Client: The target is an ABM domain-containing protein from Methanosarcinaceae: MTIRVVAKNQVKPEKVQEFMGLCKNLVEETLKEEGCIEYGVYQELENPEALTMLEEWKDESSLDEHLKSNHFREIFPLLSECLEKETEISICRKKL

The starting nanobody, numbered sequentially along its chain, is: EVQLVESGGGLVQPGGSLRLSCTASGMNIIILEMGWYRQAPGNQRELAATIKLSGSTNYADSVKGRFTISRDKNTVYLQMNSLKPEDTAVYYCHLNVLSAGRGETQYWGQGTQVTVSS

Predicted starting complex, target first:
């Protein structure tokens, strides 16, 4: 069963461009992972500081491997410095 | 900085139930794994149950079917059913945390006494 991840980020206004630049590298490397079905960054239309990662993984093991990956562990600290508040993460199983 | 608050221990009769909780907080962190280790007097600290951010769980053989671990964001719960005198121990909340300034670091709670006695 696939795993959907929704990670909502509220980015400091002055850091939005920096956040997006870091995400570009993260997305490029993450899409190379065998278990990655979908990985992208989405900006809210009416709130440009609200940036959401929409991800889909083959299974729980694939997500676990992503969280252990060098590209995630190297980039996450830099992304987190751009945030106003803690990322809101929902991890869901696809039911329909 | 990661802070954690443990609760839920106590004295219970054999066959009873207890629910432990541990809430973690901090800025710029991802908590990769949360759980409980336990230590009975004279013994080494041993895994009881853990849960990863992905939802994957790991249980000691001695608690399978009786303990259930669950996670709601940065709070982890351990539902302990059908408790036995052998479950008497100090239960320590354990976190494996990825933080911006420190990389991957482990954190331990102060411990919560669970006593199962008639």
């Amino acid at each position: 069963m696939t795993i959907r991840v929704v990670a909502k980020n509220q980015v400091k206004p002055e850091k939005v461009q920096e956040f997006m630049g870091l995400c570009k590298n993260l997305v490029e490397e993450t899409l190379k992972e065998e278990g990655c079905i979908e990985y992208g960054v989405y900006q809210e239309l009416e709130n440009p500081e609200a940036l959401t990662m929409l991800e889909e993984w083959k299974d729980e093991s694939s997500l676990d491997e992503h969280l252990k990956s060098n590209h995630f562990r190297e980039i996450f600290p830099l992304l987190s410095e751009c945030l106003e508040k803690e990322t809101e993460i929902s991890i869901c199983r696809k039911k329909l | 900085e990661v802070q954690l608050v443990e609760s839920g221990g106590g004295l219970v009769q054999p066959g009873g139930s207890l629910r432990l909780s541990c809430t973690a907080s901090g800025m710029n962190i991802i908590i990769l794994e949360m759980g409980w280790y336990r230590q009975a007097p004279g013994n080494q600290r041993e895994l009881a149950a853990t849960i990863k951010l992905s939802g994957s769980t790991n249980y000691a053989d001695s608690v399978k079917g009786r303990f259930t671990i669950s996670r709601d964001k940065n709070t982890v719960y351990l539902q302990m059913n059908s408790l036995k005198p052998e479950d008497t121990a100090v239960y320590y909340c354990h976190l494996n945390v990825l933080s911006a300034g420190r990389g991957e670091t482990q954190y331990w709670g102060q411990g919560t006494q669970v006593t199962v006695s008639s």

Consultant: Every structure and effect here is predicted, and none rests on a binding measurement.

Client: True or false: relative to the starting design, L53F is predicted to favor binding.

Consultant: True, by a large margin. In CDR2, Leu53 rests against the target's Leu67 and Ile91, while Phe53 also reaches Leu63 and Ile89, probably filling this hydrophobic patch better. The binder's Leu32 now meets target Leu67, and its Ser54 gains a backbone hydrogen bond to Asp64, though its Ser56 loses hydrogen bonds to Glu60 and Asp64. This mutant becomes the parent.

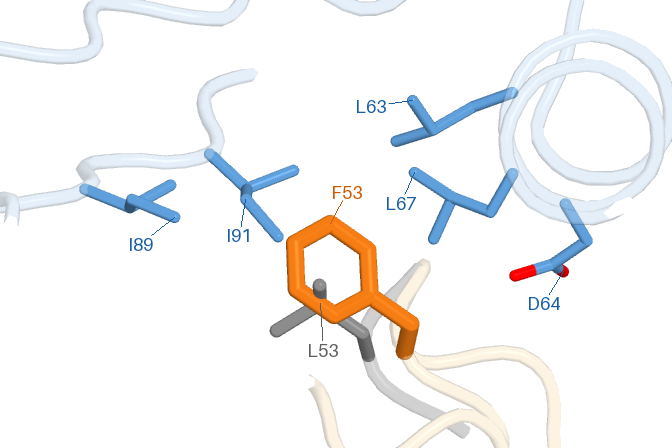
L53F beside target Leu63, Asp64, Leu67, Ile89 and Ile91, with the old side chain gray, the new one orange and target residues blue. These views use one predicted model apiece and draw its polar contacts as dashes; the text goes by what most predictions agree on, which may be fewer bonds.

Client: True or false: G26E+L32Y+K52L+E104D is expected to bind less tightly than the parent.

Consultant: True, much less tightly. Yet the contacts largely survive. Tyr32 in CDR1 keeps target Leu67 and adds a hydrogen bond to Arg73, Leu52 lies against target Asp64 as Lys52 does, and Asp104 retains the salt bridge to target Arg73. Position 26 has no lasting contact either way. None of this explains the drop.

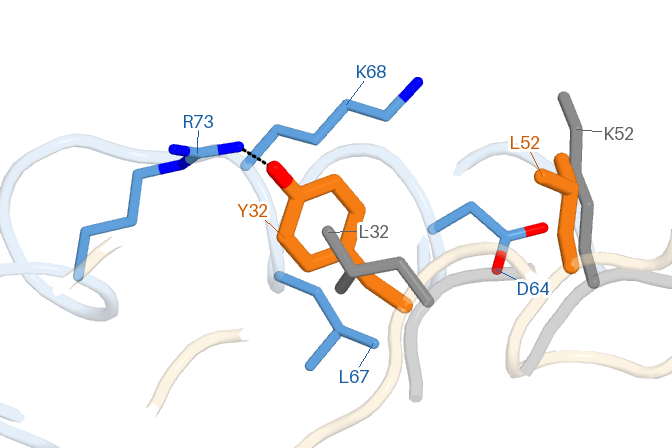
L32Y and K52L with target Asp64, Leu67, Lys68 and Arg73.

Client: What does G26R+I29V+F53Y+L98R do to predicted binding?

Consultant: It impairs it severely, leaving no reliable binding position. In the parent, Leu98 in CDR3 lies against the target's Phe72, Arg73 and Phe76, where an arginine could be repelled. Tyr53 would also bring a hydroxyl to a greasy patch. Either might hurt, but the four swaps cannot be separated.

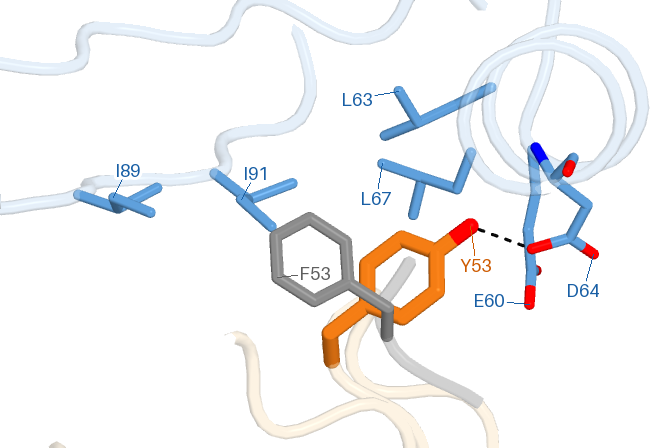
F53Y with target Glu60, Leu63, Asp64, Leu67, Ile89 and Ile91.

Client: True or false: S99D+R102L should favor binding over the parent.

Consultant: True, a clear predicted gain. Both swaps are in CDR3. Asp99 only grazes target Phe76, like Ser99, and neither Arg102 nor Leu102 holds a contact. The binder's Ala100 newly settles against Phe76, so the loop may sit better. Both swaps carry forward into the new parent.

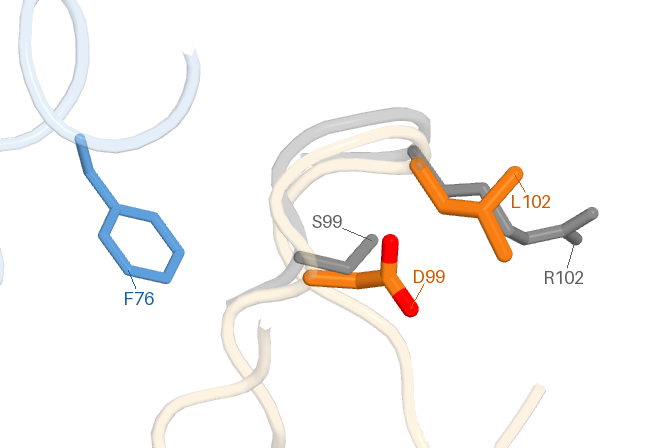
S99D and R102L with target Phe76.

Client: True or false: L32I is predicted to bind less tightly than the parent.

Consultant: False; predicted binding is roughly equal. Leu32 leans on target Leu67, whereas Ile32 gives that up and just brushes Arg73. The Leu67 contact therefore seems dispensable at this position. The parent keeps leucine.

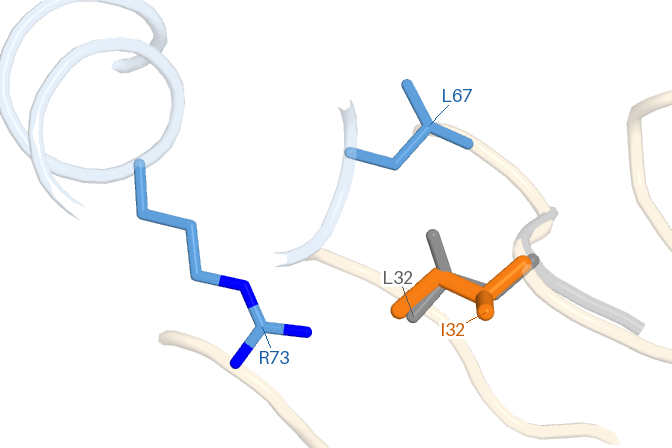
L32I with target Leu67 and Arg73.

Client: Explain the computed effect of N28G+F53V+S56K+A100V.

Consultant: Binding is greatly impaired, and the mutant has no trustworthy placement on the target. Valine is probably too short to span the patch Phe53 covers. But the swaps also alter Asn28, which touches target Ser80 and Glu86, Ser56 beside target Glu60, and Ala100 against target Phe76 and Pro77, so the cause stays open.

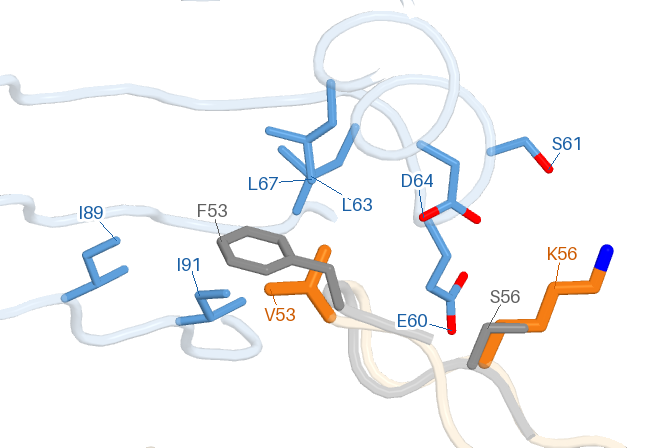
F53V and S56K with target Glu60, Ser61, Leu63, Asp64, Leu67, Ile89 and Ile91.

Client: True or false: relative to the parent, L32W would favor binding in the predictions.

Consultant: False; it would strongly disfavor it. Trp32 leaves target Leu67 for Lys68. Since isoleucine loses Leu67 harmlessly, the likelier problem is the bulk of the ring, which would also fit the Tyr32 mutant. A regained hydrogen bond from the binder's Ser56 to target Glu60 does not compensate.

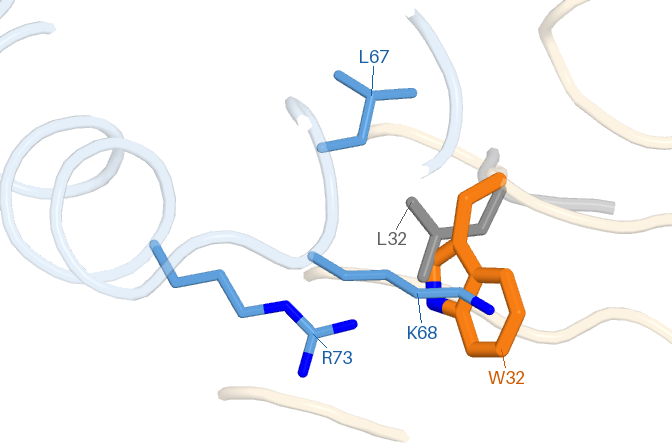
L32W with target Leu67, Lys68 and Arg73.

Client: True or false: I29V+I30Y+F53W+S54H is modelled as binding less tightly than the parent.

Consultant: True, far less tightly, with no dependable binding arrangement. In the parent, Ile30 nestles against the target's Phe72 and Phe76, and little Ser54 fits beside its Glu60 and Leu63 while hydrogen bonding to Asp64. Enlarging both, along with Phe53, may overcrowd the interface.

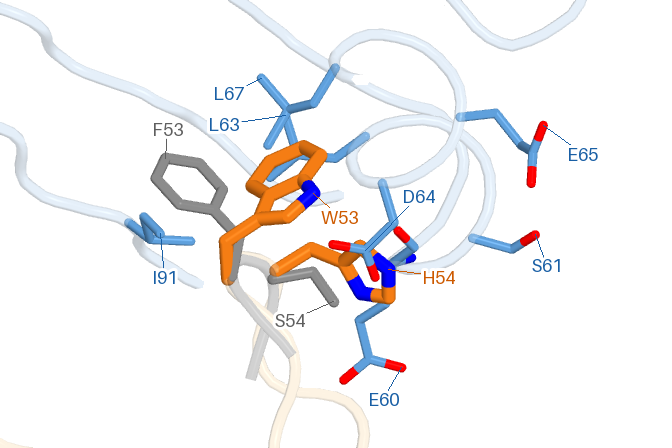
F53W and S54H laid onto the parent's pose, with target Glu60, Ser61, Leu63, Asp64, Glu65, Leu67 and Ile91.

Client: What does S56L+N96V+G101D+T105V do to expected binding?

Consultant: It clearly enhances it. Leu56 rests on target Glu60 as Ser56 does, perhaps covering more of that side chain's nonpolar stem. The CDR3 swaps make no persistent contact before or after, though valines could help by stiffening the strands around the loop. The contacts leave the gain unexplained, and all four swaps enter the parent together.

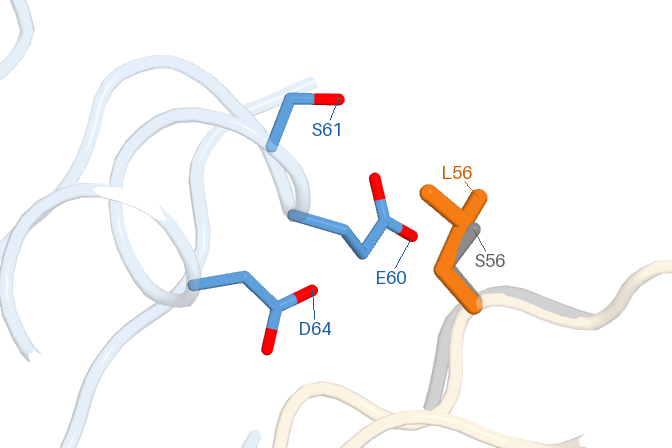
S56L with target Glu60, Ser61 and Asp64.

Client: True or false: N28Y+L32W+L56G+D99L is predicted to favor binding over the parent.

Consultant: False; it strongly disfavors it, and no credible complex emerges. Trp32 is a suspect, being harmful alone in an earlier parent. Gly56 also removes the side chain lying on target Glu60, while the replaced Asn28 and Asp99 only skim the target around Phe76.

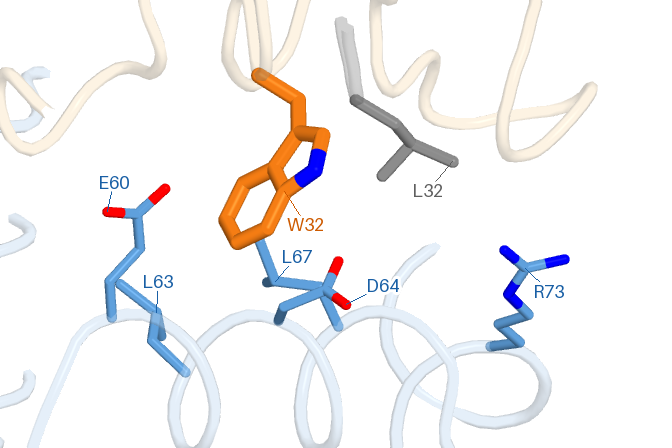
L32W with target Glu60, Leu63, Asp64, Leu67 and Arg73.

Client: True or false: L56G+A100L is expected to bind less tightly than the parent.

Consultant: True, by a wide margin. Gly56 hardly reaches target Glu60, and Leu100 keeps target Pro77 but loses Phe76, despite being larger than alanine. The binder's Ser54 also loses its backbone hydrogen bond to target Asp64. Both loops appear less well seated, and either swap could be responsible.

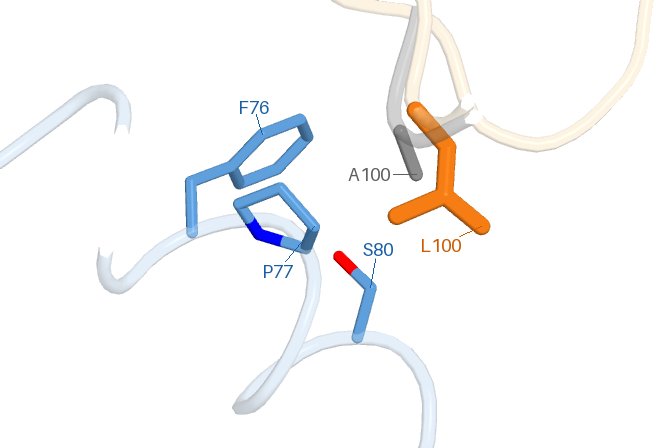
A100L with target Phe76, Pro77 and Ser80.

Client: Explain what N28H+F53I+L98M+A100V does to modelled binding.

Consultant: It impairs it greatly. Ile53 retains only Ile91 of the target's hydrophobic patch, and Met98 loses target Phe72. The binder's Ser54 drops its backbone bond to Asp64, and its Leu56 leaves Glu60. His28 gains a hydrogen bond to target Ser80, and Val100 reaches that residue too, but these additions at the rim apparently cannot replace the central packing.

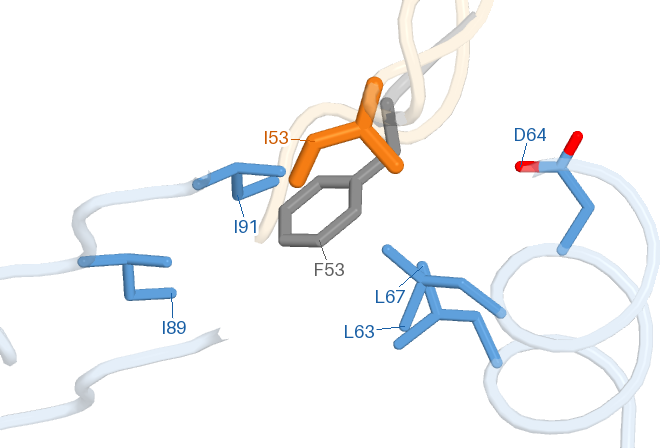
F53I with target Leu63, Asp64, Leu67, Ile89 and Ile91.

Client: True or false: compared with the parent, N28L+L32I+S54T+E104I should favor binding.

Consultant: False; predicted binding is far weaker, and the mutant's position is uncertain. Ile32 is tolerated alone in an earlier parent, which points toward the other swaps. Ile104 cannot form Glu104's salt bridge with target Arg73, and Thr54's extra methyl might disturb the hydrogen bonds to target Asp64.

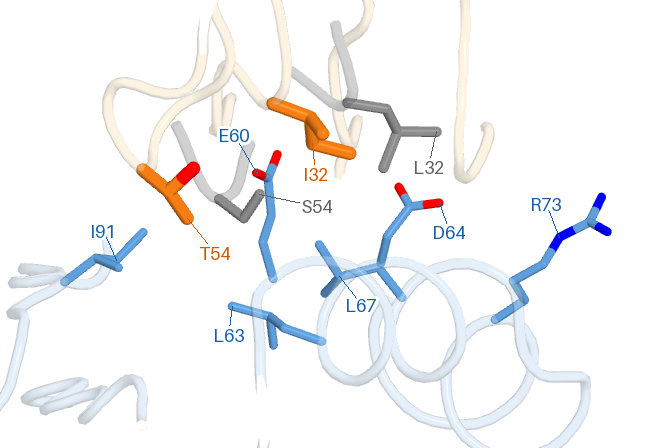
S54T and L32I with target Glu60, Leu63, Asp64, Leu67, Arg73 and Ile91.

Client: True or false: N28A+L98I is computed to bind less tightly than the parent.

Consultant: True, much less tightly. Ala28 grazes the target's Phe76 and Ser80 like Asn28, and Ile98 meets the same Phe72, Arg73 and Phe76 as Leu98. However, the binder's Ala100 loses Phe76. Isoleucine branches closer to the backbone and may shift CDR3, though neither swap is isolated.

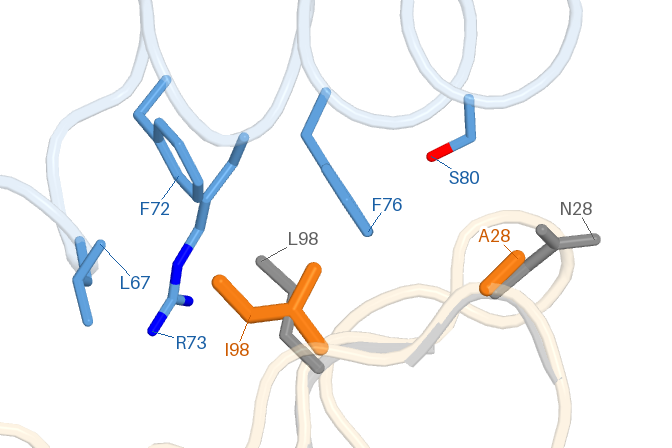
L98I and N28A with target Leu67, Phe72, Arg73, Phe76 and Ser80.

Client: How does A100I+E104Q affect predicted binding?

Consultant: It impairs it sharply. Ile100, like Leu100, holds target Pro77 but loses Phe76. Gln104 still touches and hydrogen bonds to target Arg73, but without a charge it forms no salt bridge. Both losses plausibly contribute.

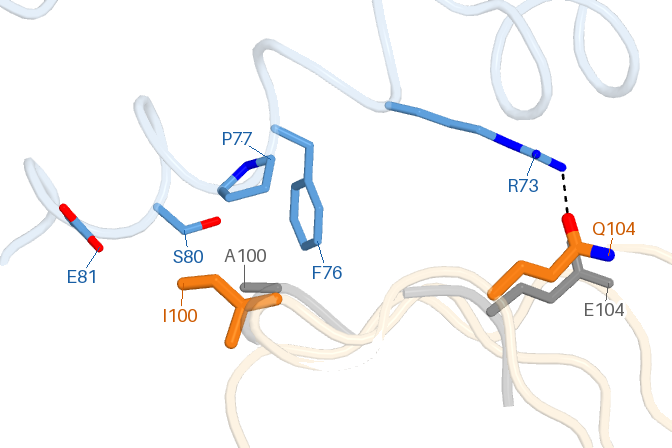
A100I and E104Q with target Arg73, Phe76, Pro77, Ser80 and Glu81.

Client: True or false: relative to the parent, N28G+Q106E is predicted to favor binding.

Consultant: False; binding is essentially unaffected. Gly28 skims the target's Phe76 and Ser80 as Asn28 does, plus Glu86, and position 106 has no stable contact either way. The binder's Leu56 picks up target Ser61 without evident benefit. Asn28's side chain seems unnecessary, and the parent stays.

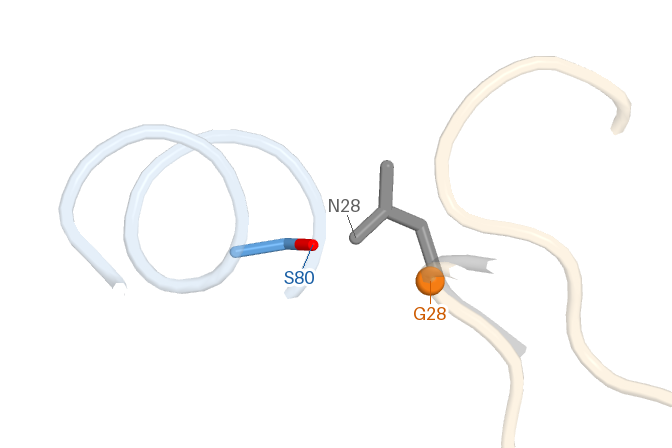
N28G with target Ser80.

Client: Which design is best overall?

Consultant: The one carrying L53F+S56L+N96V+S99D+G101D+R102L+T105V, predicted to bind far better than the start, with a confidently modelled interface: EVQLVESGGGLVQPGGSLRLSCTASGMNIIILEMGWYRQAPGNQRELAATIKFSGLTNYADSVKGRFTISRDKNTVYLQMNSLKPEDTAVYYCHLVVLDADLGEVQYWGQGTQVTVSS

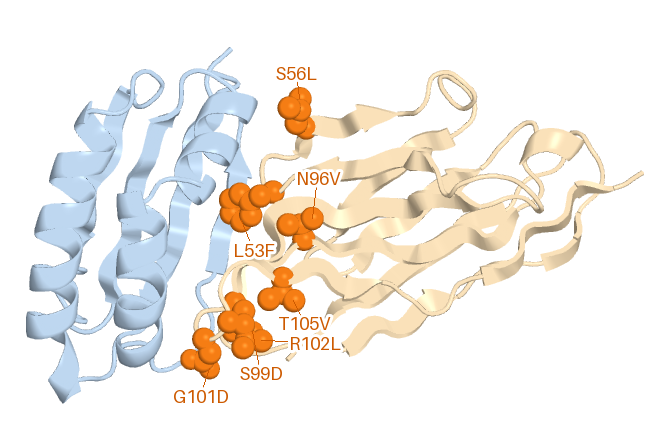
The final complex, with the target pale blue, the binder pale orange and side chains that differ from the start as orange spheres.

Client: What does this target want from a binder?

Consultant: The predictions favor covering two hydrophobic patches. The target's Leu63, Leu67, Ile89 and Ile91 suit phenylalanine at binder position 53, the only gain traced to a single swap. Its Phe72, Phe76 and Pro77 are covered by the binder's aliphatic Ile30 and Leu98 and small Ala100. Around these, the favored design has Ser54 hydrogen bonding to target Asp64, Leu56 against target Glu60, and acidic Glu104 paired with target Arg73.

Position 32 accepts leucine or isoleucine, but tryptophan is disfavored. More tentatively, since these swaps come in groups, the predictions argue against replacing Phe53 or Leu98, enlarging Ser54 or Ala100, putting glycine at 56, or removing the charge at 104.